Side-chain choices in a minibinder for a Streptomyces barstar family protein

How can a small helical protein cover a surface where leucines, valines and alanines lie among charged and polar groups? Burying nonpolar atoms is favorable, but a polar group stripped of water needs a new partner. That is the problem posed by our target, a barstar family protein from Streptomyces. Nothing here rests on measurement; every structure and outcome is predicted.

Target sequence: MTEGPEVRGSHCRTALDLFAEWAEVLGFPEYFGHNWDAFEECLRTVTGSADGPLTVLVRDAGLLLVDEDPRQLATFLAIVDTVTQEAGFTLRSDQAA

Starting binder: MNLTDEEAYELIRFFSDEELVNVYIEIREEIRENGNDDKEFFIQLFMKRRGFTYDEAALIVELLLKKIQ

Backbone model:
Amino acid sequence: MTEGPEVRGSHCRTALDLFAEWAEVLGFPEYFGHNWDAFEECLRTVTGSADGPLTVLVRDAGLLLVDEDPRQLATFLAIVDTVTQEAGFTLRSDQAA
Amino acid sequence: MNLTDEEAYELIRFFSDEELVNVYIEIREEIRENGNDDKEFFIQLFMKRRGFTYDEAALIVELLLKKIQ
């Protein structure tokens, strides 16, 4: 049993898969549109509602968006970093430790 | 220093997703733990530890640290 939310890179190989995995794990609202703008807004909102910093562990990070154009990963990281700076989100990977 | 978004995205695809995510996390942890956001430090670190050429290390560091600043 792991502490806190985890996403599996194997379930995030496309953008649509990533949106579904993150929405399920973090509890994005049912009206969440599966696009990057909505993802950023929901991530910011969930992070801001957390009791303290919100950390998400990414397993198998090499599989994140691996079936997409590389610009999708760059977009994902840009959004993550924006929410990190603005709301206290933290991304971790099981490979970086 | 100021590549177009298209140029930056094209060059990022030379790195694996694992490398990009892990490089980002390493930069964030160093800034968080030590307050060190020196670009040259990261460039030399990634050249030494990950085998990037100077131009590769400079590009990925420039892109990621620009967003952090």

Each variant makes one substitution in the binder and is compared with the parent sequence, meaning the best design so far.

1. Q: Binder Glu18, in helix 2, only grazes target Ala61, Gly62 and Gln95. How does the glutamate 18 to phenylalanine variant stack up against the parent sequence? A: Behind it in predicted binding. No reliable pose emerges, so contacts cannot explain the loss; perhaps a large ring is poorly suited to the rim of the interface.

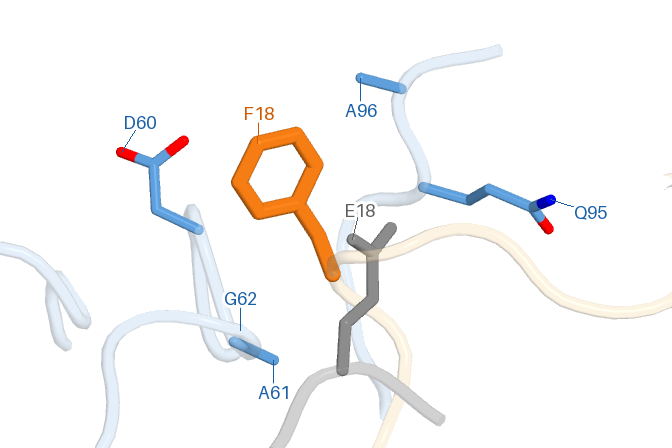
Glutamate 18 to phenylalanine, with the old side chain gray, the new one orange, and target residues including Ala61, Gly62 and Gln95 blue. The close-ups each come from a single predicted structure, whose polar contacts are dashed; the text goes by what most predictions agree on, which may be fewer bonds.

2. Q: Binder Asn22, in helix 2, hydrogen-bonds to Ser93 on a target strand. Is binding gained or reduced with asparagine 22 to methionine? A: Reduced, by prediction, and the binder's placement becomes uncertain. Methionine has no amide, so losing the bond to the serine is a plausible cause.

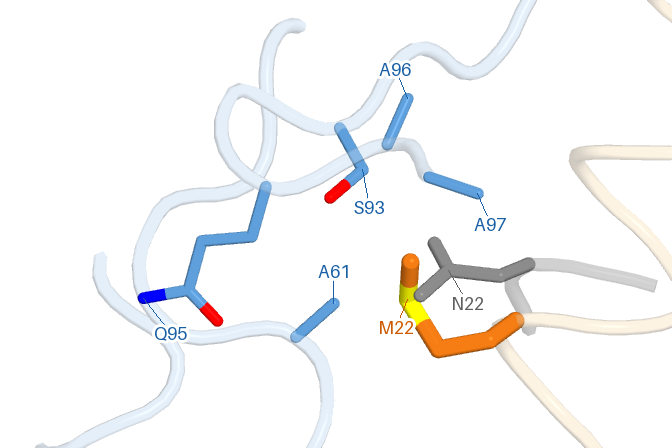
Asparagine 22 to methionine, near target Ser93, Gln95 and Ala96.

3. Q: Binder Tyr24, in helix 2, lies against target Leu77, Val80 and Asp81 and hydrogen-bonds to that aspartate. If we change tyrosine 24 to phenylalanine, does the binder hold on any differently? A: Yes, it is predicted to lose hold. There is no dependable pose to inspect, but phenylalanine lacks only the hydroxyl, which suggests that the hydrogen bond matters.

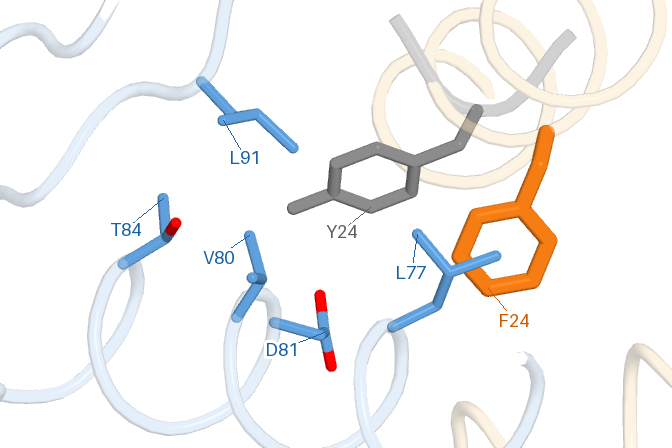
Tyrosine 24 to phenylalanine, near target Leu77, Val80 and Asp81.

4. Q: Binder Ile25, in helix 2, rests on the target strand at Leu91, Arg92 and Ser93. How does isoleucine 25 to glutamine compare with the parent sequence? A: It falls behind in computed binding. The complex cannot be modelled with confidence; a flexible, polar side chain probably covers this strand less well than a branched hydrocarbon.

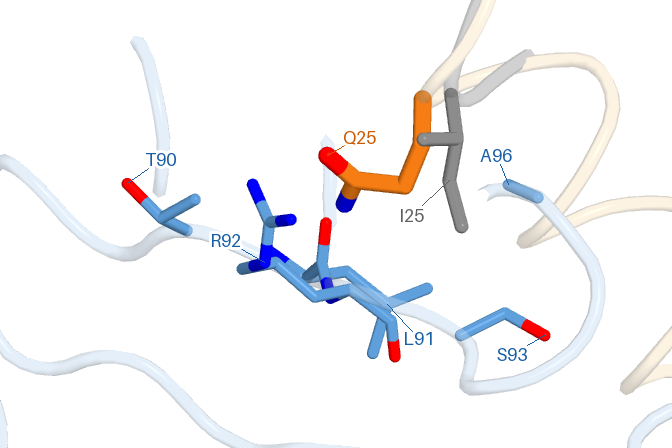
Isoleucine 25 to glutamine, with the variant laid onto the earlier design's pose beside target Leu91, Arg92 and Ser93.

5. Q: Return to binder Tyr24, with its ring against target Leu77 and Val80 and its hydrogen bond to Asp81. Is binding gained or reduced with tyrosine 24 to methionine? A: Predicted binding is reduced, with no trustworthy pose. Like phenylalanine, methionine offers nonpolar surface but cannot donate a hydrogen bond, which may explain both results.

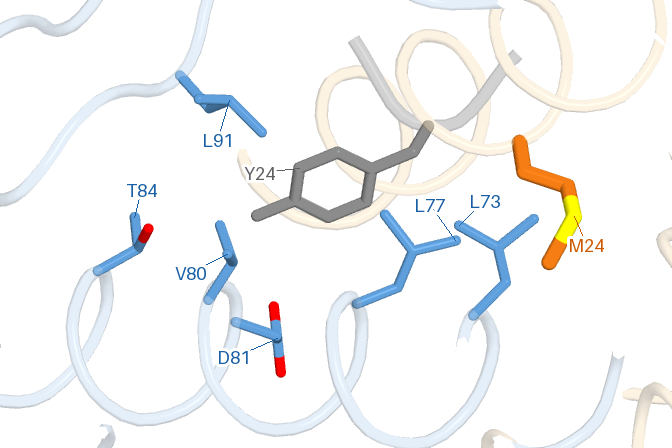
Tyrosine 24 to methionine, near target Leu77, Val80 and Asp81.

6. Q: Binder Lys67, in helix 4, just brushes target Asp81 and Gln85. If we change lysine 67 to isoleucine, does the binder hold on any differently? A: Yes, it is predicted to hold on far better, and this variant becomes the parent sequence. Ile67 settles against target Leu77 and Ala78, while binder Ile68 gains contact with target Asp81. A compact aliphatic group seems to suit this nonpolar stretch of helix.

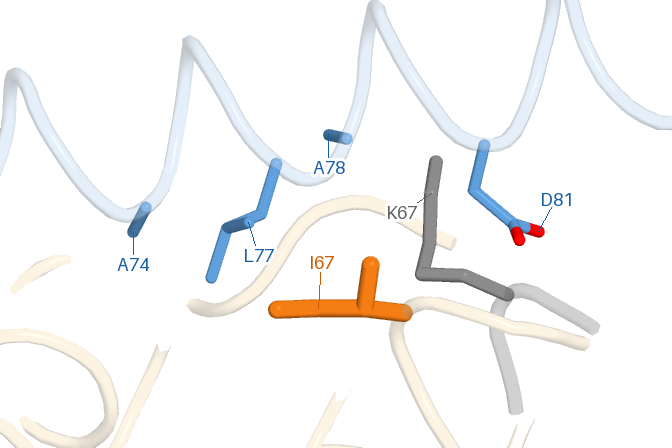
Lysine 67 to isoleucine, near target Leu77, Ala78 and Asp81.

7. Q: Binder Asp5, in helix 1, lies against target Arg71 and forms a salt bridge with it. How does aspartate 5 to histidine stack up against the parent sequence? A: Far behind it in modelled binding. Histidine still touches the arginine and hydrogen-bonds to it. Elsewhere, binder Glu18 and Leu20 gain contacts, while binder Arg28 leaves target Thr84. A mostly neutral ring is probably a poor replacement for the negative charge.

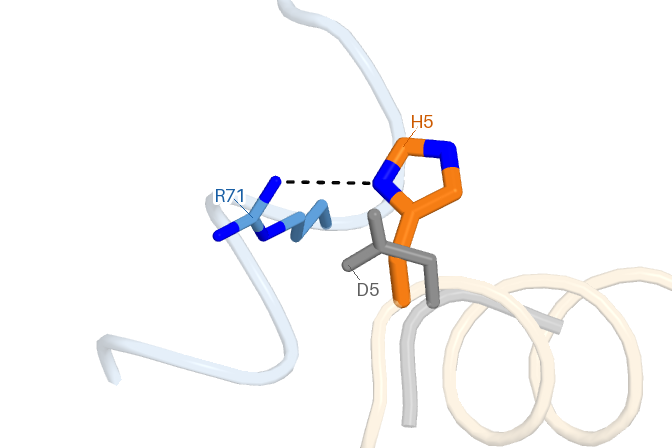
Aspartate 5 to histidine, beside target Arg71.

8. Q: Binder Arg32, in helix 2, makes only glancing contact with target Thr84, Phe89 and Thr90. Is binding gained or reduced with arginine 32 to leucine? A: Greatly reduced, in the prediction. Leucine finds no lasting partner on the target. Such faint contacts do not explain so large a loss, though the arginine's charge or reach may matter.

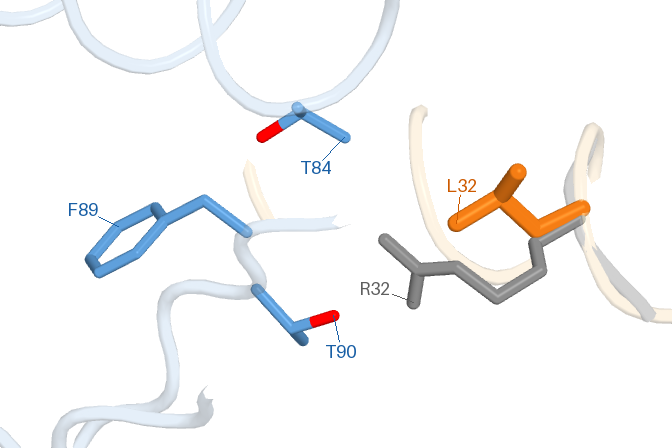
Arginine 32 to leucine, near target Thr84, Phe89 and Thr90.

9. Q: Binder Asp17, in helix 2, sits against target Gly62 and Leu73. If we change aspartate 17 to valine, does the binder's hold change? A: Yes, it is expected to hold on better, and the substitution is carried forward. Valine keeps both contacts and adds target loop residues Leu64 and Val66. It likely fits this nonpolar patch closely while avoiding the cost of burying a carboxylate.

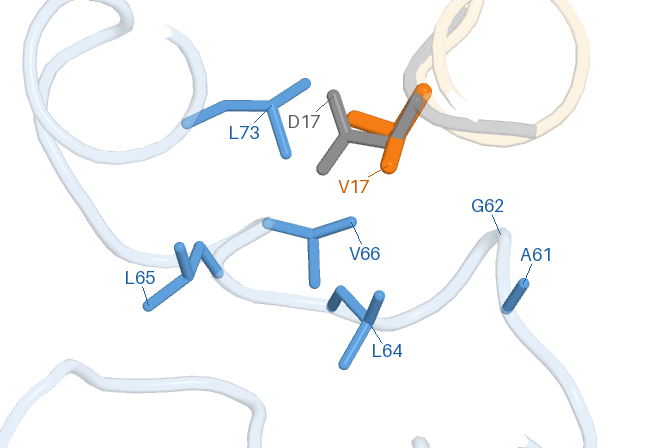
Aspartate 17 to valine, near target Gly62, Leu64, Val66 and Leu73.

10. Q: Binder Val17 now meets target Gly62, Leu64, Val66 and Leu73. Where does valine 17 to methionine stand against the parent sequence? A: Far behind in predicted binding. Methionine misses Leu64, and binder Tyr9 loses its packing against target Arg71. Being nonpolar is apparently insufficient here; the patch seems to prefer a short, branched shape.

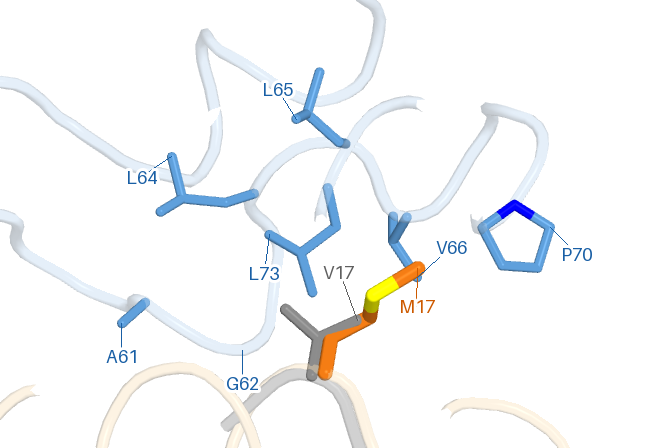
Valine 17 to methionine, near target Gly62, Leu64, Val66 and Leu73.

11. Q: Binder Ile12, in helix 1, leans on target Pro70. Is binding gained or reduced with isoleucine 12 to glycine? A: Computed binding is sharply reduced. Glycine makes no stable contact, and binder Tyr9 loses its hydrogen bond to target Asp69 and its packing there and at Pro70. New contacts from binder Ala8, Leu20 and Arg28 do not compensate. Removing the side chain probably uncovers the proline and may loosen helix 1.

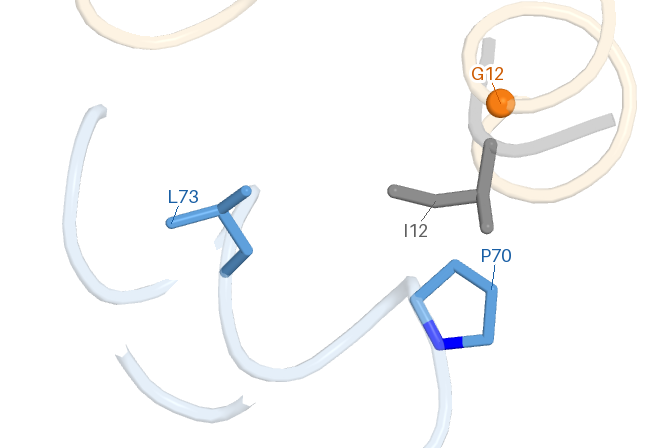
Isoleucine 12 to glycine, near target Pro70 and Leu73.

12. Q: Binder Leu3, in the loop before helix 1, touches target Ala74. If we change leucine 3 to proline, does the binder hold on any differently? A: Yes, its predicted hold weakens. Proline does not keep the contact, and binder Tyr9 again parts from target Asp69 and Pro70, although binder Asn22 picks up target Gln95. Proline's short reach and constrained backbone may shift how helix 1 sits.

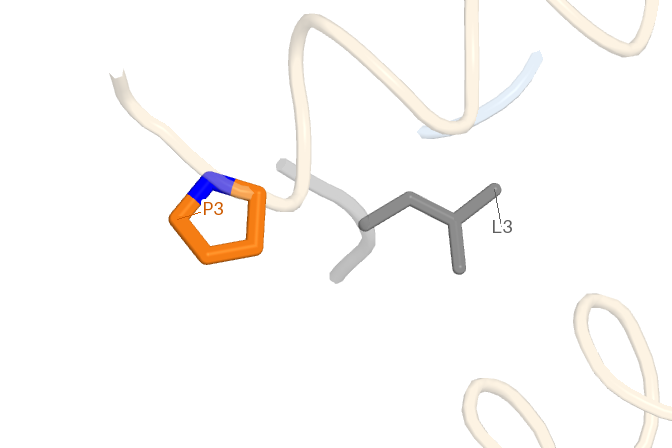
Leucine 3 to proline, with the old binder laid onto the new pose and no target residue close enough to draw.

13. Q: Binder Gln69, at the chain's end, scarcely reaches target Gln85. How does glutamine 69 to histidine stack up against the parent sequence? A: Behind it in expected binding. Histidine has no consistent target partner, and binder Tyr9 loses packing against target Asp69. The contacts give no clear reason for this indirect effect.

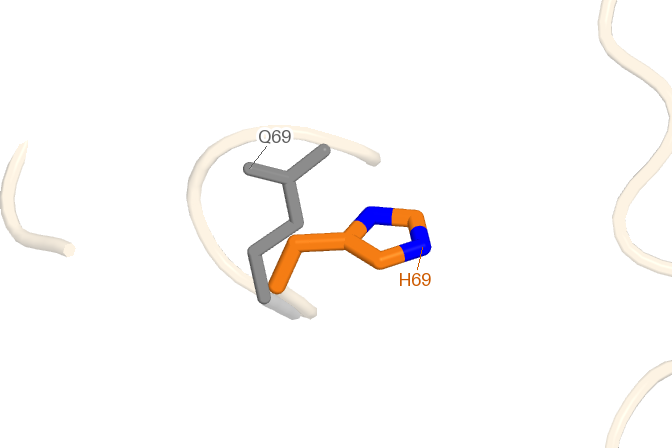
Glutamine 69 to histidine, with no target residue near enough to show.

14. Q: Binder Arg50, in helix 3, only skims target Ala97. Is binding gained or reduced with arginine 50 to methionine? A: Neither; predicted binding is about the same, and the parent sequence stays. Methionine makes no persistent target contact, so this position probably contributes little to the interface.

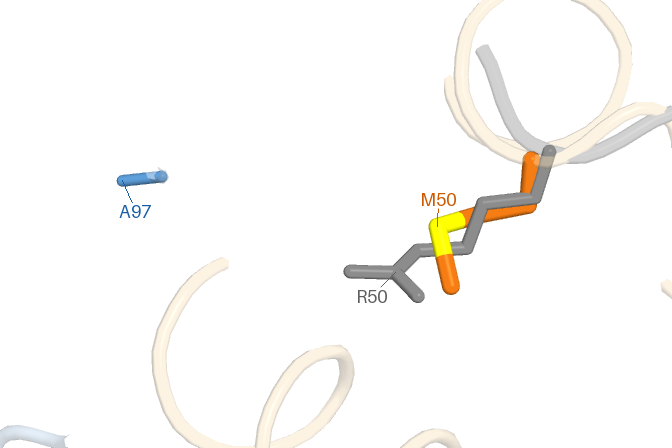
Arginine 50 to methionine, near target Ala97.

15. Q: Binder Leu20, in helix 2, presses against target Leu73. If we change leucine 20 to isoleucine, does the binder hold on any differently? A: Yes, it is modelled to hold on better, giving a new parent sequence. Isoleucine meets the same leucine, and binder Asn22 gains contact with target Gln95. Moving the branch toward the backbone may improve the fit, though the contacts alone do not establish this.

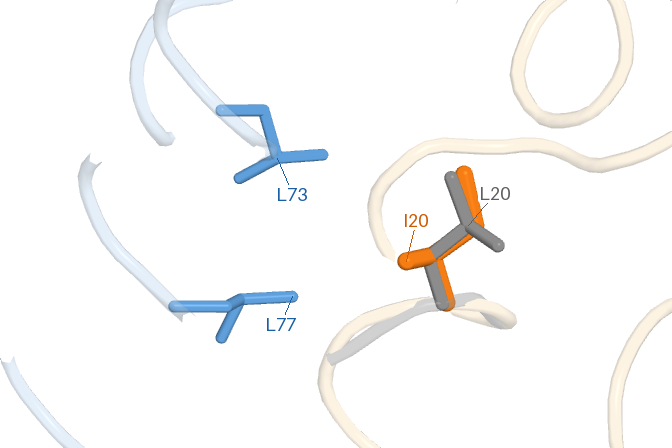
Leucine 20 to isoleucine, near target Leu73 and Leu77.

16. Q: In this parent sequence, binder Ile67 in helix 4 rests on target Leu77. How does isoleucine 67 to phenylalanine compare? A: It falls far behind in predicted binding. The ring reaches target Leu77 and Ala78, but binder Leu3, Tyr24 and Ile68 lose their packing against target Ala74, Val80 and Asp81, respectively. The bulkier group likely pushes neighboring parts of the interface apart.

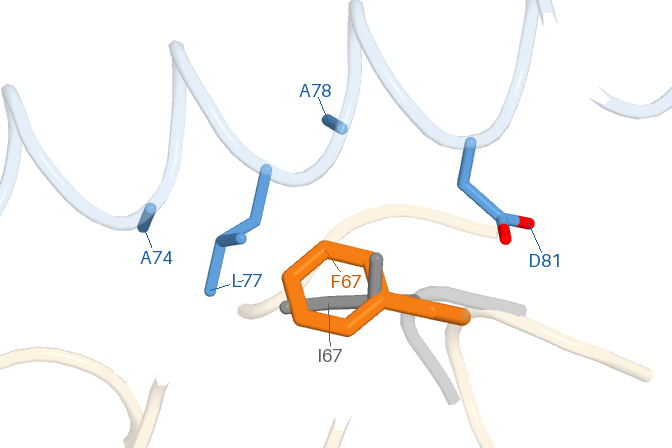
Isoleucine 67 to phenylalanine, near target Ala74, Leu77, Ala78 and Asp81.

The best design overall combines lysine 67 to isoleucine, aspartate 17 to valine and leucine 20 to isoleucine. It is predicted to bind far better than the start, with a confidently modelled interface.

Final binder: MNLTDEEAYELIRFFSVEEIVNVYIEIREEIRENGNDDKEFFIQLFMKRRGFTYDEAALIVELLLKIIQ

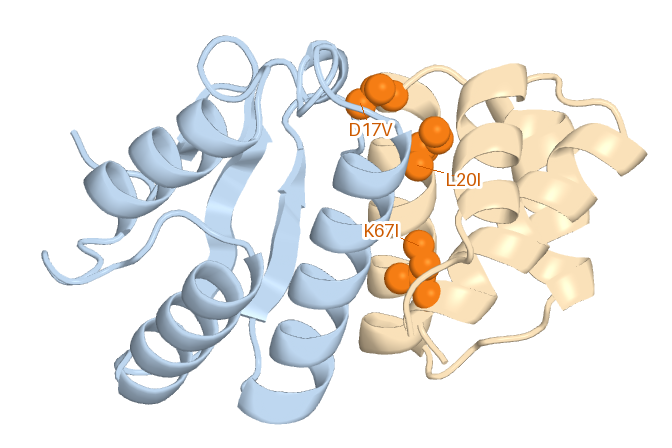
The whole final complex, with the target pale blue, the binder pale orange and the side chains that differ from the start as orange spheres.

What, then, does this target want? On its nonpolar patches, the predictions favor compact, branched side chains: binder Val17 against target Gly62, Leu64, Val66 and Leu73, binder Ile20 against target Leu73, and binder Ile67 against target Leu77. They also favor keeping binder Leu3, Ile12 and Ile25 over target Ala74, Pro70 and the strand around Leu91, respectively.

For the target's polar groups, the predictions favor matched partners: a carboxylate at binder position 5 for target Arg71, an amide at 22 for target Ser93, and a tyrosine hydroxyl at 24 for target Asp81. Binder Arg32 is also worth keeping, for unclear reasons. In the final model, binder Tyr9, Arg28 and the Ile68 backbone bond to target Asp69, Asp81 and Gln85, respectively, though no variant tests those positions.

The predictions argue against removing those polar partners, placing glutamine at binder position 25, or using proline at 3 or glycine at 12. They also disfavor phenylalanine at 18 and histidine at 69, on the binder's rim. At 17 and 67, they favor avoiding both the original charged residues and larger nonpolar ones, since fit appears to count along with hydrophobicity.